Researcher: The target is a DUF4417 domain-containing protein from Eubacteriales: MLKRKYANTFDTAICEYEHDYHFAELIYNPESMYEELSHYSAFITPDSSLYIDMPLCLQIANSYFNRAIGAYFQSKGIYVIPNIRWGDERTFTKCELPEKVAFLGAPKHSIVSVGTYGCIRTSQDKYYFKSGLDAMLQELNPKVVLVYGRMPDSIFQEYSNDTKFVQYDDWTTRKKKGD

The starting design is a 65-residue minibinder: MTLLEFQKKVGAFGVAYEEIVKIIKDDDPDDKLTVEDVKNMSFEDFVKAVRRVEEIYYRKRRARQ

Here is the predicted structure of the unmutated complex.
Amino acid sequence: MLKRKYANTFDTAICEYEHDYHFAELIYNPESMYEELSHYSAFITPDSSLYIDMPLCLQIANSYFNRAIGAYFQSKGIYVIPNIRWGDERTFTKCELPEKVAFLGAPKHSIVSVGTYGCIRTSQDKYYFKSGLDAMLQELNPKVVLVYGRMPDSIFQEYSNDTKFVQYDDWTTRKKKGD
Amino acid sequence: MTLLEFQKKVGAFGVAYEEIVKIIKDDDPDDKLTVEDVKNMSFEDFVKAVRRVEEIYYRKRRARQ
């Protein structure tokens, strides 16, 4: 079981774990963000909204944009941690082409980030989140998974012996704490 | 990997291009967009096409609520 205090190794890491409008600005003009991002130890790629009923082409495109933004900043010498997001089984199984599109272009045996904020509200949300988490762990076998948001035992406990999870606070939470 | 290299890899996924065109044409039957047009778009135009599909999705989602 990982406690929030174990996020200390990333205290200097800053991410733009923001809403879709920040994601759009990064896609349109990533050069404008380079100076700001270059001051941090790591850049966590932005999260995209993926709804269960969202057309697969949007989920493919959002996954592509996440990987493309990450690749751009990595080419500029920034340490990049990909945010991994998935929808329903169409994006994390072999049932659709491209197979497991949510994980394409993400590194294996590395550090990745996932978010639970706003993604585990209902039983259906929890089911798809946990199913995709299981698939992500099998596909990417990450060394560390950074978790943005709550980490309920009903989802994470079964993996805690095999995978290191490190929880971190959002921007809003840090502002409230006087950061 | 460069953004151009990644864009080329997405272009190999014809299923995504077919669905983009289908959604746009279902919303506007007079649109002349083709799969080949999407495959040959600049990156900026491709982003605009994806945003148009996203706008159609959210509009239809709001109408169901």

How does it sit?

Modeller: All structures and binding outcomes here are computed, not measured. Binder helix 1 lies against target Y64 and A68, and helix 2 against P55, C57, I60 and P98. Helix 4 runs from target I27, Y28 and F65 past L58 to Y51 and D53.

Researcher: The first trial puts F43D and E54D in helix 4. Does the binder become less sticky?

Modeller: Yes, it is predicted to be less sticky, so neither is kept. Binder F43 rests on target I27, Y64 and F65, a greasy patch that probably suits charged aspartate poorly. D43 loses those contacts, the pose shifts, and binder F46 leaves F65. D54 still meets target L58.

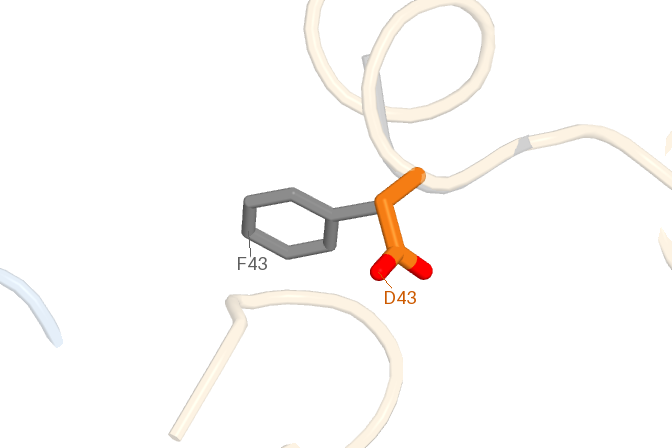
F43D, with the old binder overlaid on the new pose, the old side chain gray and the new orange; target residues, blue in close-ups, are too distant to appear. Throughout, dashed lines are the polar contacts of just the one model drawn; a bond that most other predictions lack is treated as absent in the text.

Researcher: Give me a call on L3E and F6Q in helix 1: keep, cut, or indifferent?

Modeller: Keep; predicted binding improves greatly, and this becomes the working design. Binder L3 and F6 both touch target A68, and F6 also meets Y64, whereas their polar replacements make no lasting contact. The pose shifts, bringing binder L4 onto target A68, K8 onto Y64 and V10 onto E99. The pair may favor a better seating of helix 1.

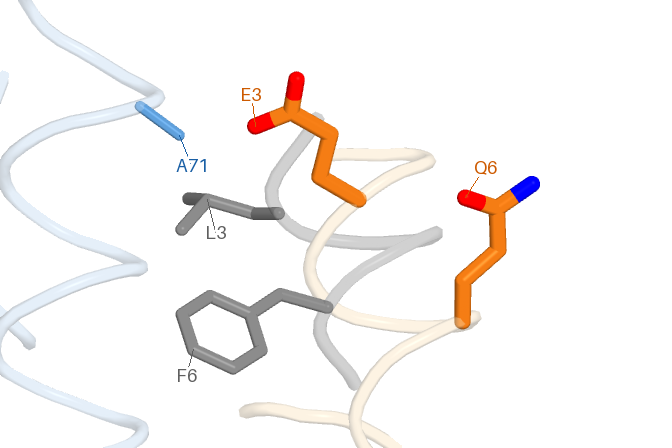
L3E and F6Q near target A71, with the old binder overlaid on the new pose.

Researcher: Rate E3V in helix 1 with A12F in helix 2.

Modeller: Very harmful, the predictions say. Position 3 stays off the target. Binder A12 touches target L97 and hydrogen-bonds through its backbone to E99. F12 instead reaches I60, Y64, P98, V101 and L104, while binder positions 10 to 12 all lose E99. The extra packing apparently cannot replace that hold on the target loop.

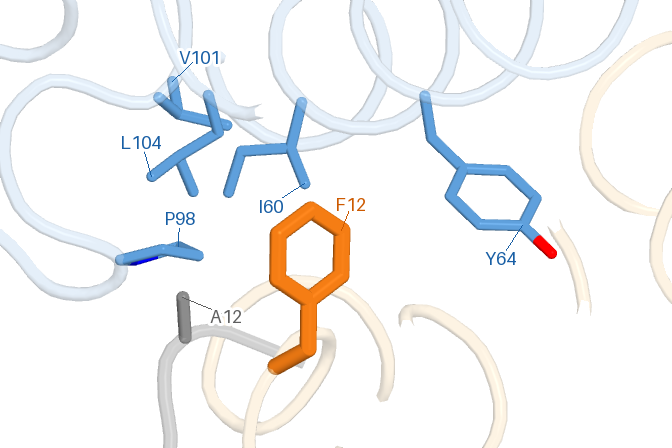
A12F, overlaid on the old binder, with target I60, Y64, P98, V101 and L104.

Researcher: Is A12F with G14P, both in helix 2, better, worse, or the same as the working design?

Modeller: Far worse, as modelled. F12 again exchanges target L97 and E99 for hydrophobic neighbors, while binder G11 loses its E99 bond and V15 leaves L97. Position 14 has no stable contact either way, though proline could strain the helix.

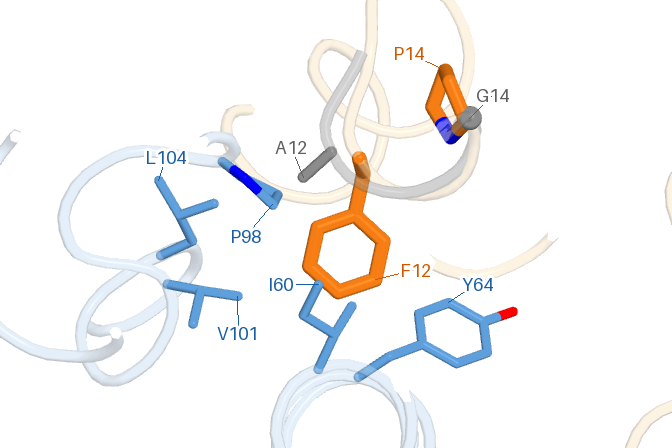
A12F and G14P, overlaid on the old binder, with target I60, Y64, P98, V101 and L104.

Researcher: With A16P in helix 2 and A49V in helix 4, is the binder less sticky?

Modeller: Yes, it is expected to be much less sticky. P16 retains alanine's contacts with target C57 and I60, and position 49 stays outside the interface. Proline lacks the amide hydrogen a helix needs, so distortion may explain why binder V10 and G11 lose target E99.

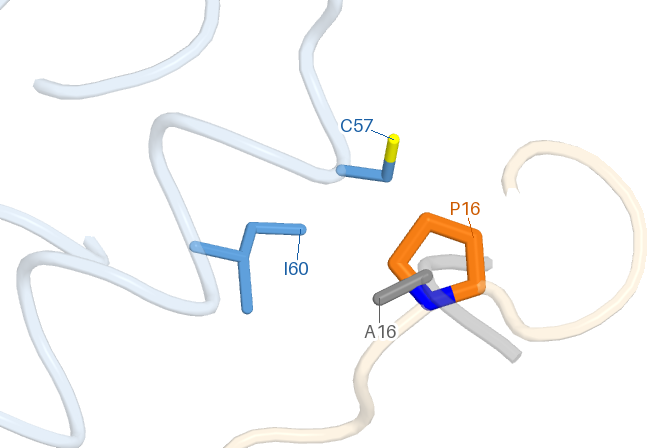
A16P beside target C57 and I60.

Researcher: Keep, cut, or indifferent on K8R in helix 1 with F43I in helix 4?

Modeller: Indifferent; predicted binding is about flat, and the working design stands. Binder R8 lies against target Y64 as lysine does. I43 keeps Y64 but gives up I27 and F65, suggesting that a smaller hydrophobic residue can serve here.

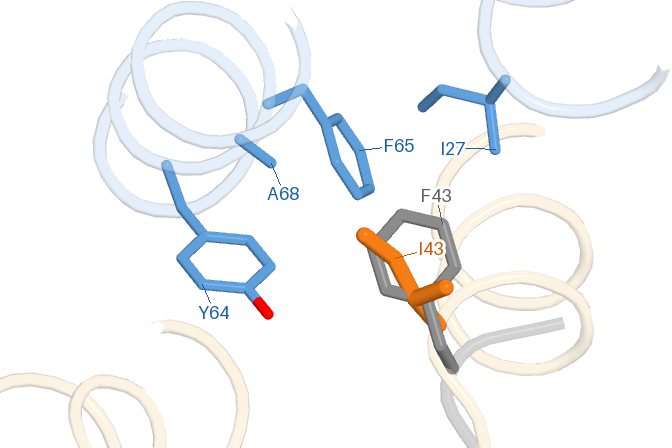
F43I with target I27, Y64, F65 and A68.

Researcher: How do you rate I23N in helix 2 with V50E in helix 4?

Modeller: Most likely very harmful to modelled binding. N23 still touches target P55, though with a polar side chain. Binder V50 sits on target A61 and F65, while E50 keeps only A61. Burying a charge there is a plausible cost, but the trial does not separate the substitutions.

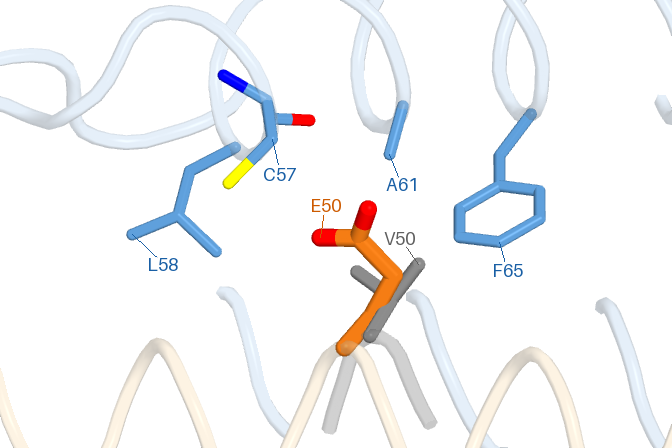
V50E with target C57, L58, A61 and F65.

Researcher: Is V10L, in the loop after helix 1, with V47A in helix 4 better, worse, or the same?

Modeller: Better, by prediction, and both join the working design. The longer L10 keeps target E99 and reaches hydrophobic L104. A47 gives up target I27, retains Y28 and F65, and gains a backbone hydrogen bond to Y28, perhaps because alanine allows a closer approach. Either substitution or both could be responsible.

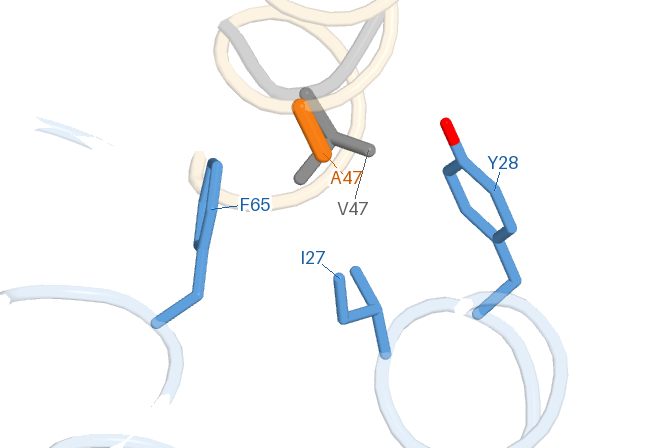
V47A with target I27, Y28 and F65.

Researcher: Does A12F with F43V make the binder less sticky?

Modeller: Yes, far less sticky in the prediction. F12 trades target L97 and E99 for P98, V101 and L104. Binder L10 loses E99 and L104, and G11 loses its backbone bond, so the ring may be displacing its neighbors. V43 only grazes target I27, Y64 and F65, which phenylalanine covers.

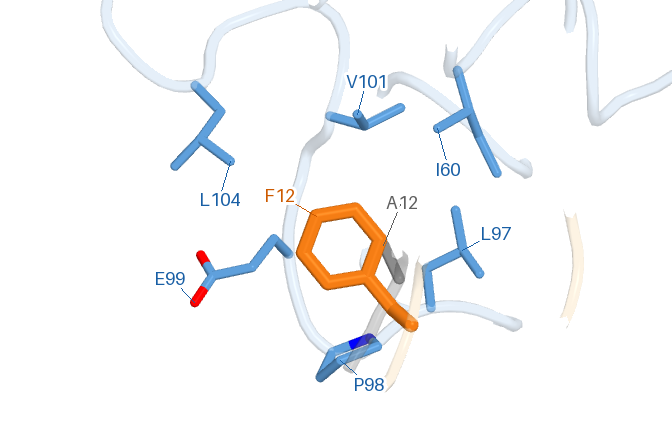
A12F with target I60, L97, P98, E99, V101 and L104.

Researcher: Your call on A12F with Y57F in helix 4?

Modeller: Cut; computed binding worsens. F12 touches target E99 this time, but the backbone bonds to it from binder positions 11 and 12 vanish. F57 keeps tyrosine's packing on target Y51, D53, M54 and P55 and adds L58, yet lacks the hydroxyl that bonds to D53. Since A12F fares poorly with every partner, the effect of Y57F itself is unclear.

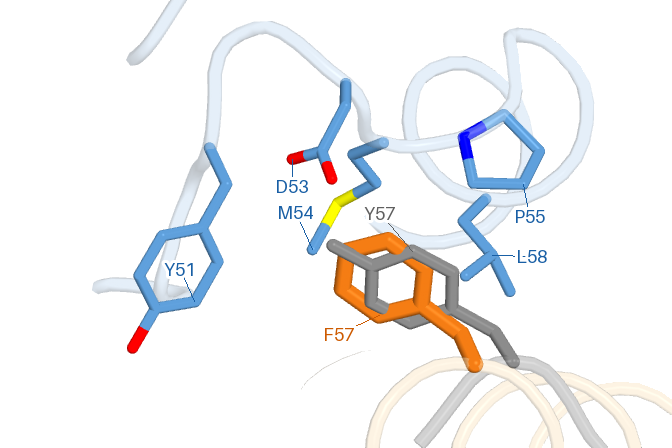
Y57F with target Y51, D53, M54, P55 and L58.

Researcher: Rate L10V with G11Q, where the binder's loop enters helix 2.

Modeller: Expect it to be very harmful. V10 loses leucine's contacts with target E99 and L104, and Q11 merely brushes P98 instead of bonding to E99. Binder L4 and K8 also leave target Y64. Valine does reach E99 in an earlier design with G11, so glycine's backbone freedom may matter.

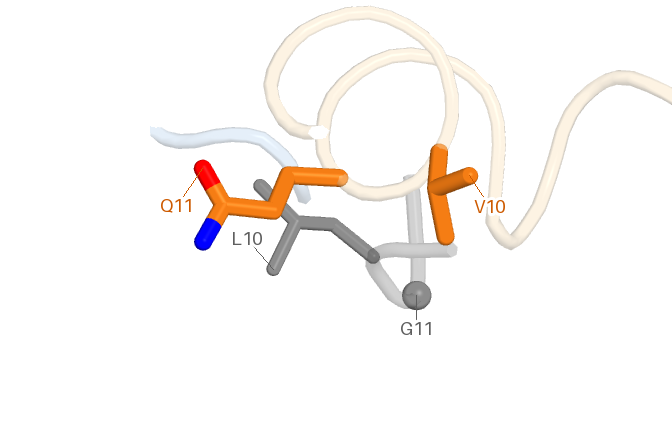
L10V and G11Q, overlaid on the old binder, with no target residue near enough to show.

Researcher: Is L10F with A47V better, worse, or the same?

Modeller: Much worse, as predicted. Binder F10 holds neither target E99 nor L104, suggesting that a rigid ring fits less well than leucine. V47 regains target I27 but loses the backbone bond to Y28. Both losses may contribute.

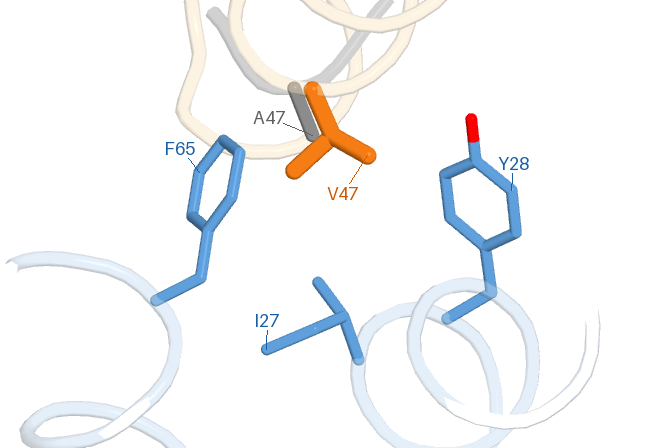
A47V with target I27, Y28 and F65.

Researcher: With A16S in helix 2 and R64Y at the end of helix 4, does stickiness fall?

Modeller: Yes, predicted stickiness falls sharply. Polar S16 keeps target C57 but loses the nonpolar I60. Tyrosine at binder position 64 cannot replace arginine's salt bridge to target D53 and finds no steady partner. Binder G11 also loses its E99 bond, leaving several possible causes.

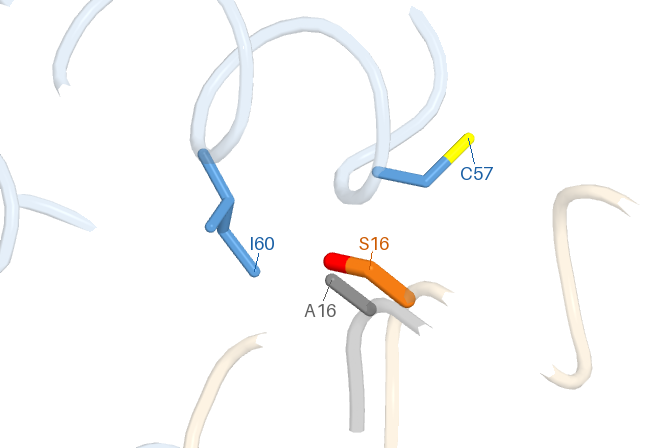
A16S beside target C57 and I60.

Researcher: Keep, cut, or indifferent on F13I and E19R in helix 2?

Modeller: Cut; modelled binding worsens. Binder F13 rests on target I60 and Y64, which I13 hardly reaches. R19 loses glutamate's hydrogen bonds to the backbone of target L56 and C57. It gains a salt bridge with target E96, but nearby target R90 may repel it. Binder L4 and K8 also slip off Y64.

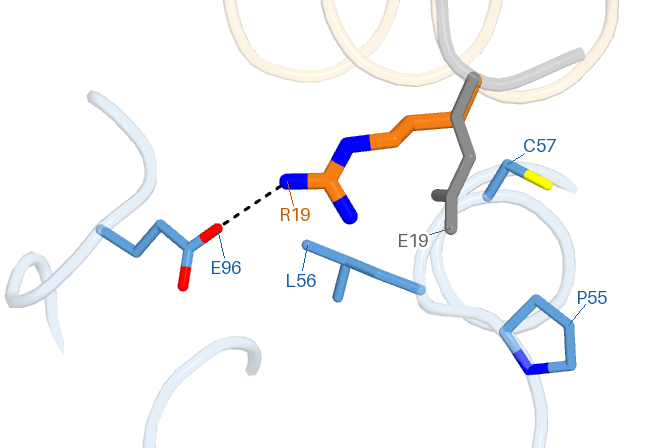
E19R with target P55, L56, C57 and E96.

Researcher: Rate K8M with A47W.

Modeller: Very harmful, most likely, going by the predictions. M8 loses lysine's contact with target Y64. W47 keeps target F65 but loses both the packing and the bond to Y28, while binder L10 leaves E99 and L104. Tryptophan may be too bulky here, though its effect is not isolated.

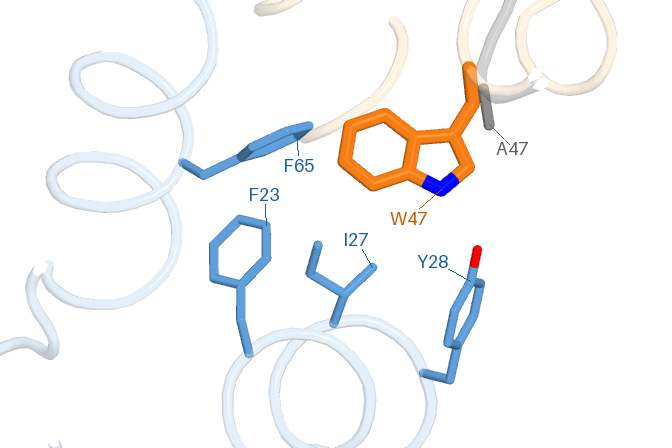
A47W, overlaid on the old binder, with target F23, I27, Y28 and F65.

Researcher: How does G11R with E44Y in helix 4 compare with the working design?

Modeller: It is predicted to be worse. Binder Y44 settles against target I27 and Y28, where glutamate only skims Y28. But R11 loses glycine's bond to target E99, and binder L4 and K8 come off Y64. Those losses seem to outweigh the new aromatic contact.

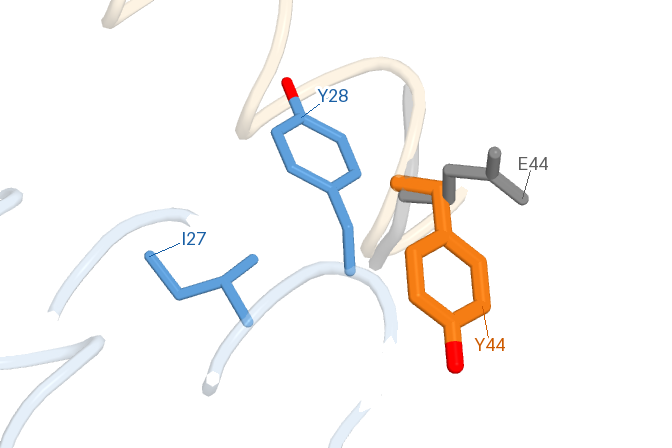
E44Y beside target I27 and Y28.

Researcher: Does L4M in helix 1 with E19Y make the binder less sticky?

Modeller: No, it is computed to be about equally sticky, so neither is adopted. M4 keeps leucine's contacts with target Y64, R67 and A68 and adds A71. Y19 lies against target L56 and C57 instead of bonding to their backbone, so added packing may offset the lost bonds.

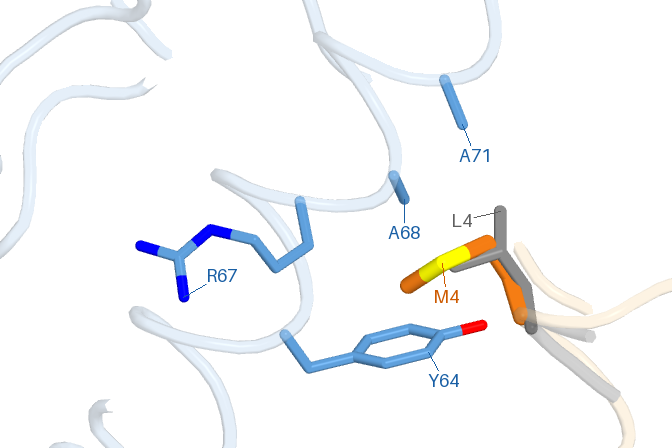
L4M with target Y64, R67, A68 and A71.

Researcher: Which design is best overall?

Modeller: The one carrying L3E, F6Q, V10L and V47A, predicted to bind far better than the start, with a confidently modelled interface: MTELEQQKKLGAFGVAYEEIVKIIKDDDPDDKLTVEDVKNMSFEDFAKAVRRVEEIYYRKRRARQ

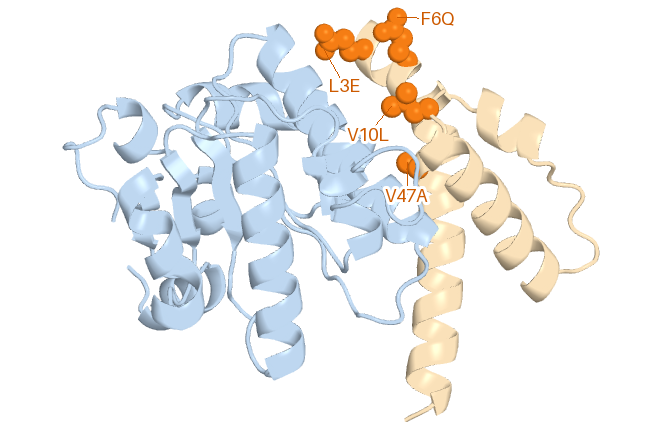
The final complex, with the target pale blue, the binder pale orange and side chains that differ from the start as orange spheres.

Researcher: What does this target want from a binder?

Modeller: The substitutions come in pairs, so single-position preferences are inferences. In helix 1, the predictions favor polar residues at 3 and 6, leucine or methionine at 4 against target Y64, R67 and A68, and lysine or arginine at 8 against Y64. They favor binder L10 reaching target L104, followed by small G11 and A12, whose backbones bond to E99. Binder F13 and A16 cover target I60, and position 19 accepts glutamate or tyrosine beside C57.

In helix 4, they favor phenylalanine or isoleucine at 43, alanine at 47 and valine at 50, facing the target patch around Y28, Y64 and F65. Binder Y57 and R64 supply a hydrogen bond and a salt bridge to target D53.

The predictions disfavor designs with bulk at binder positions 11, 12 or 47, phenylalanine at 10, proline in helix 2, or acidic residues at 43 or 50. Added packing generally does not compensate for losing the backbone bonds to target E99.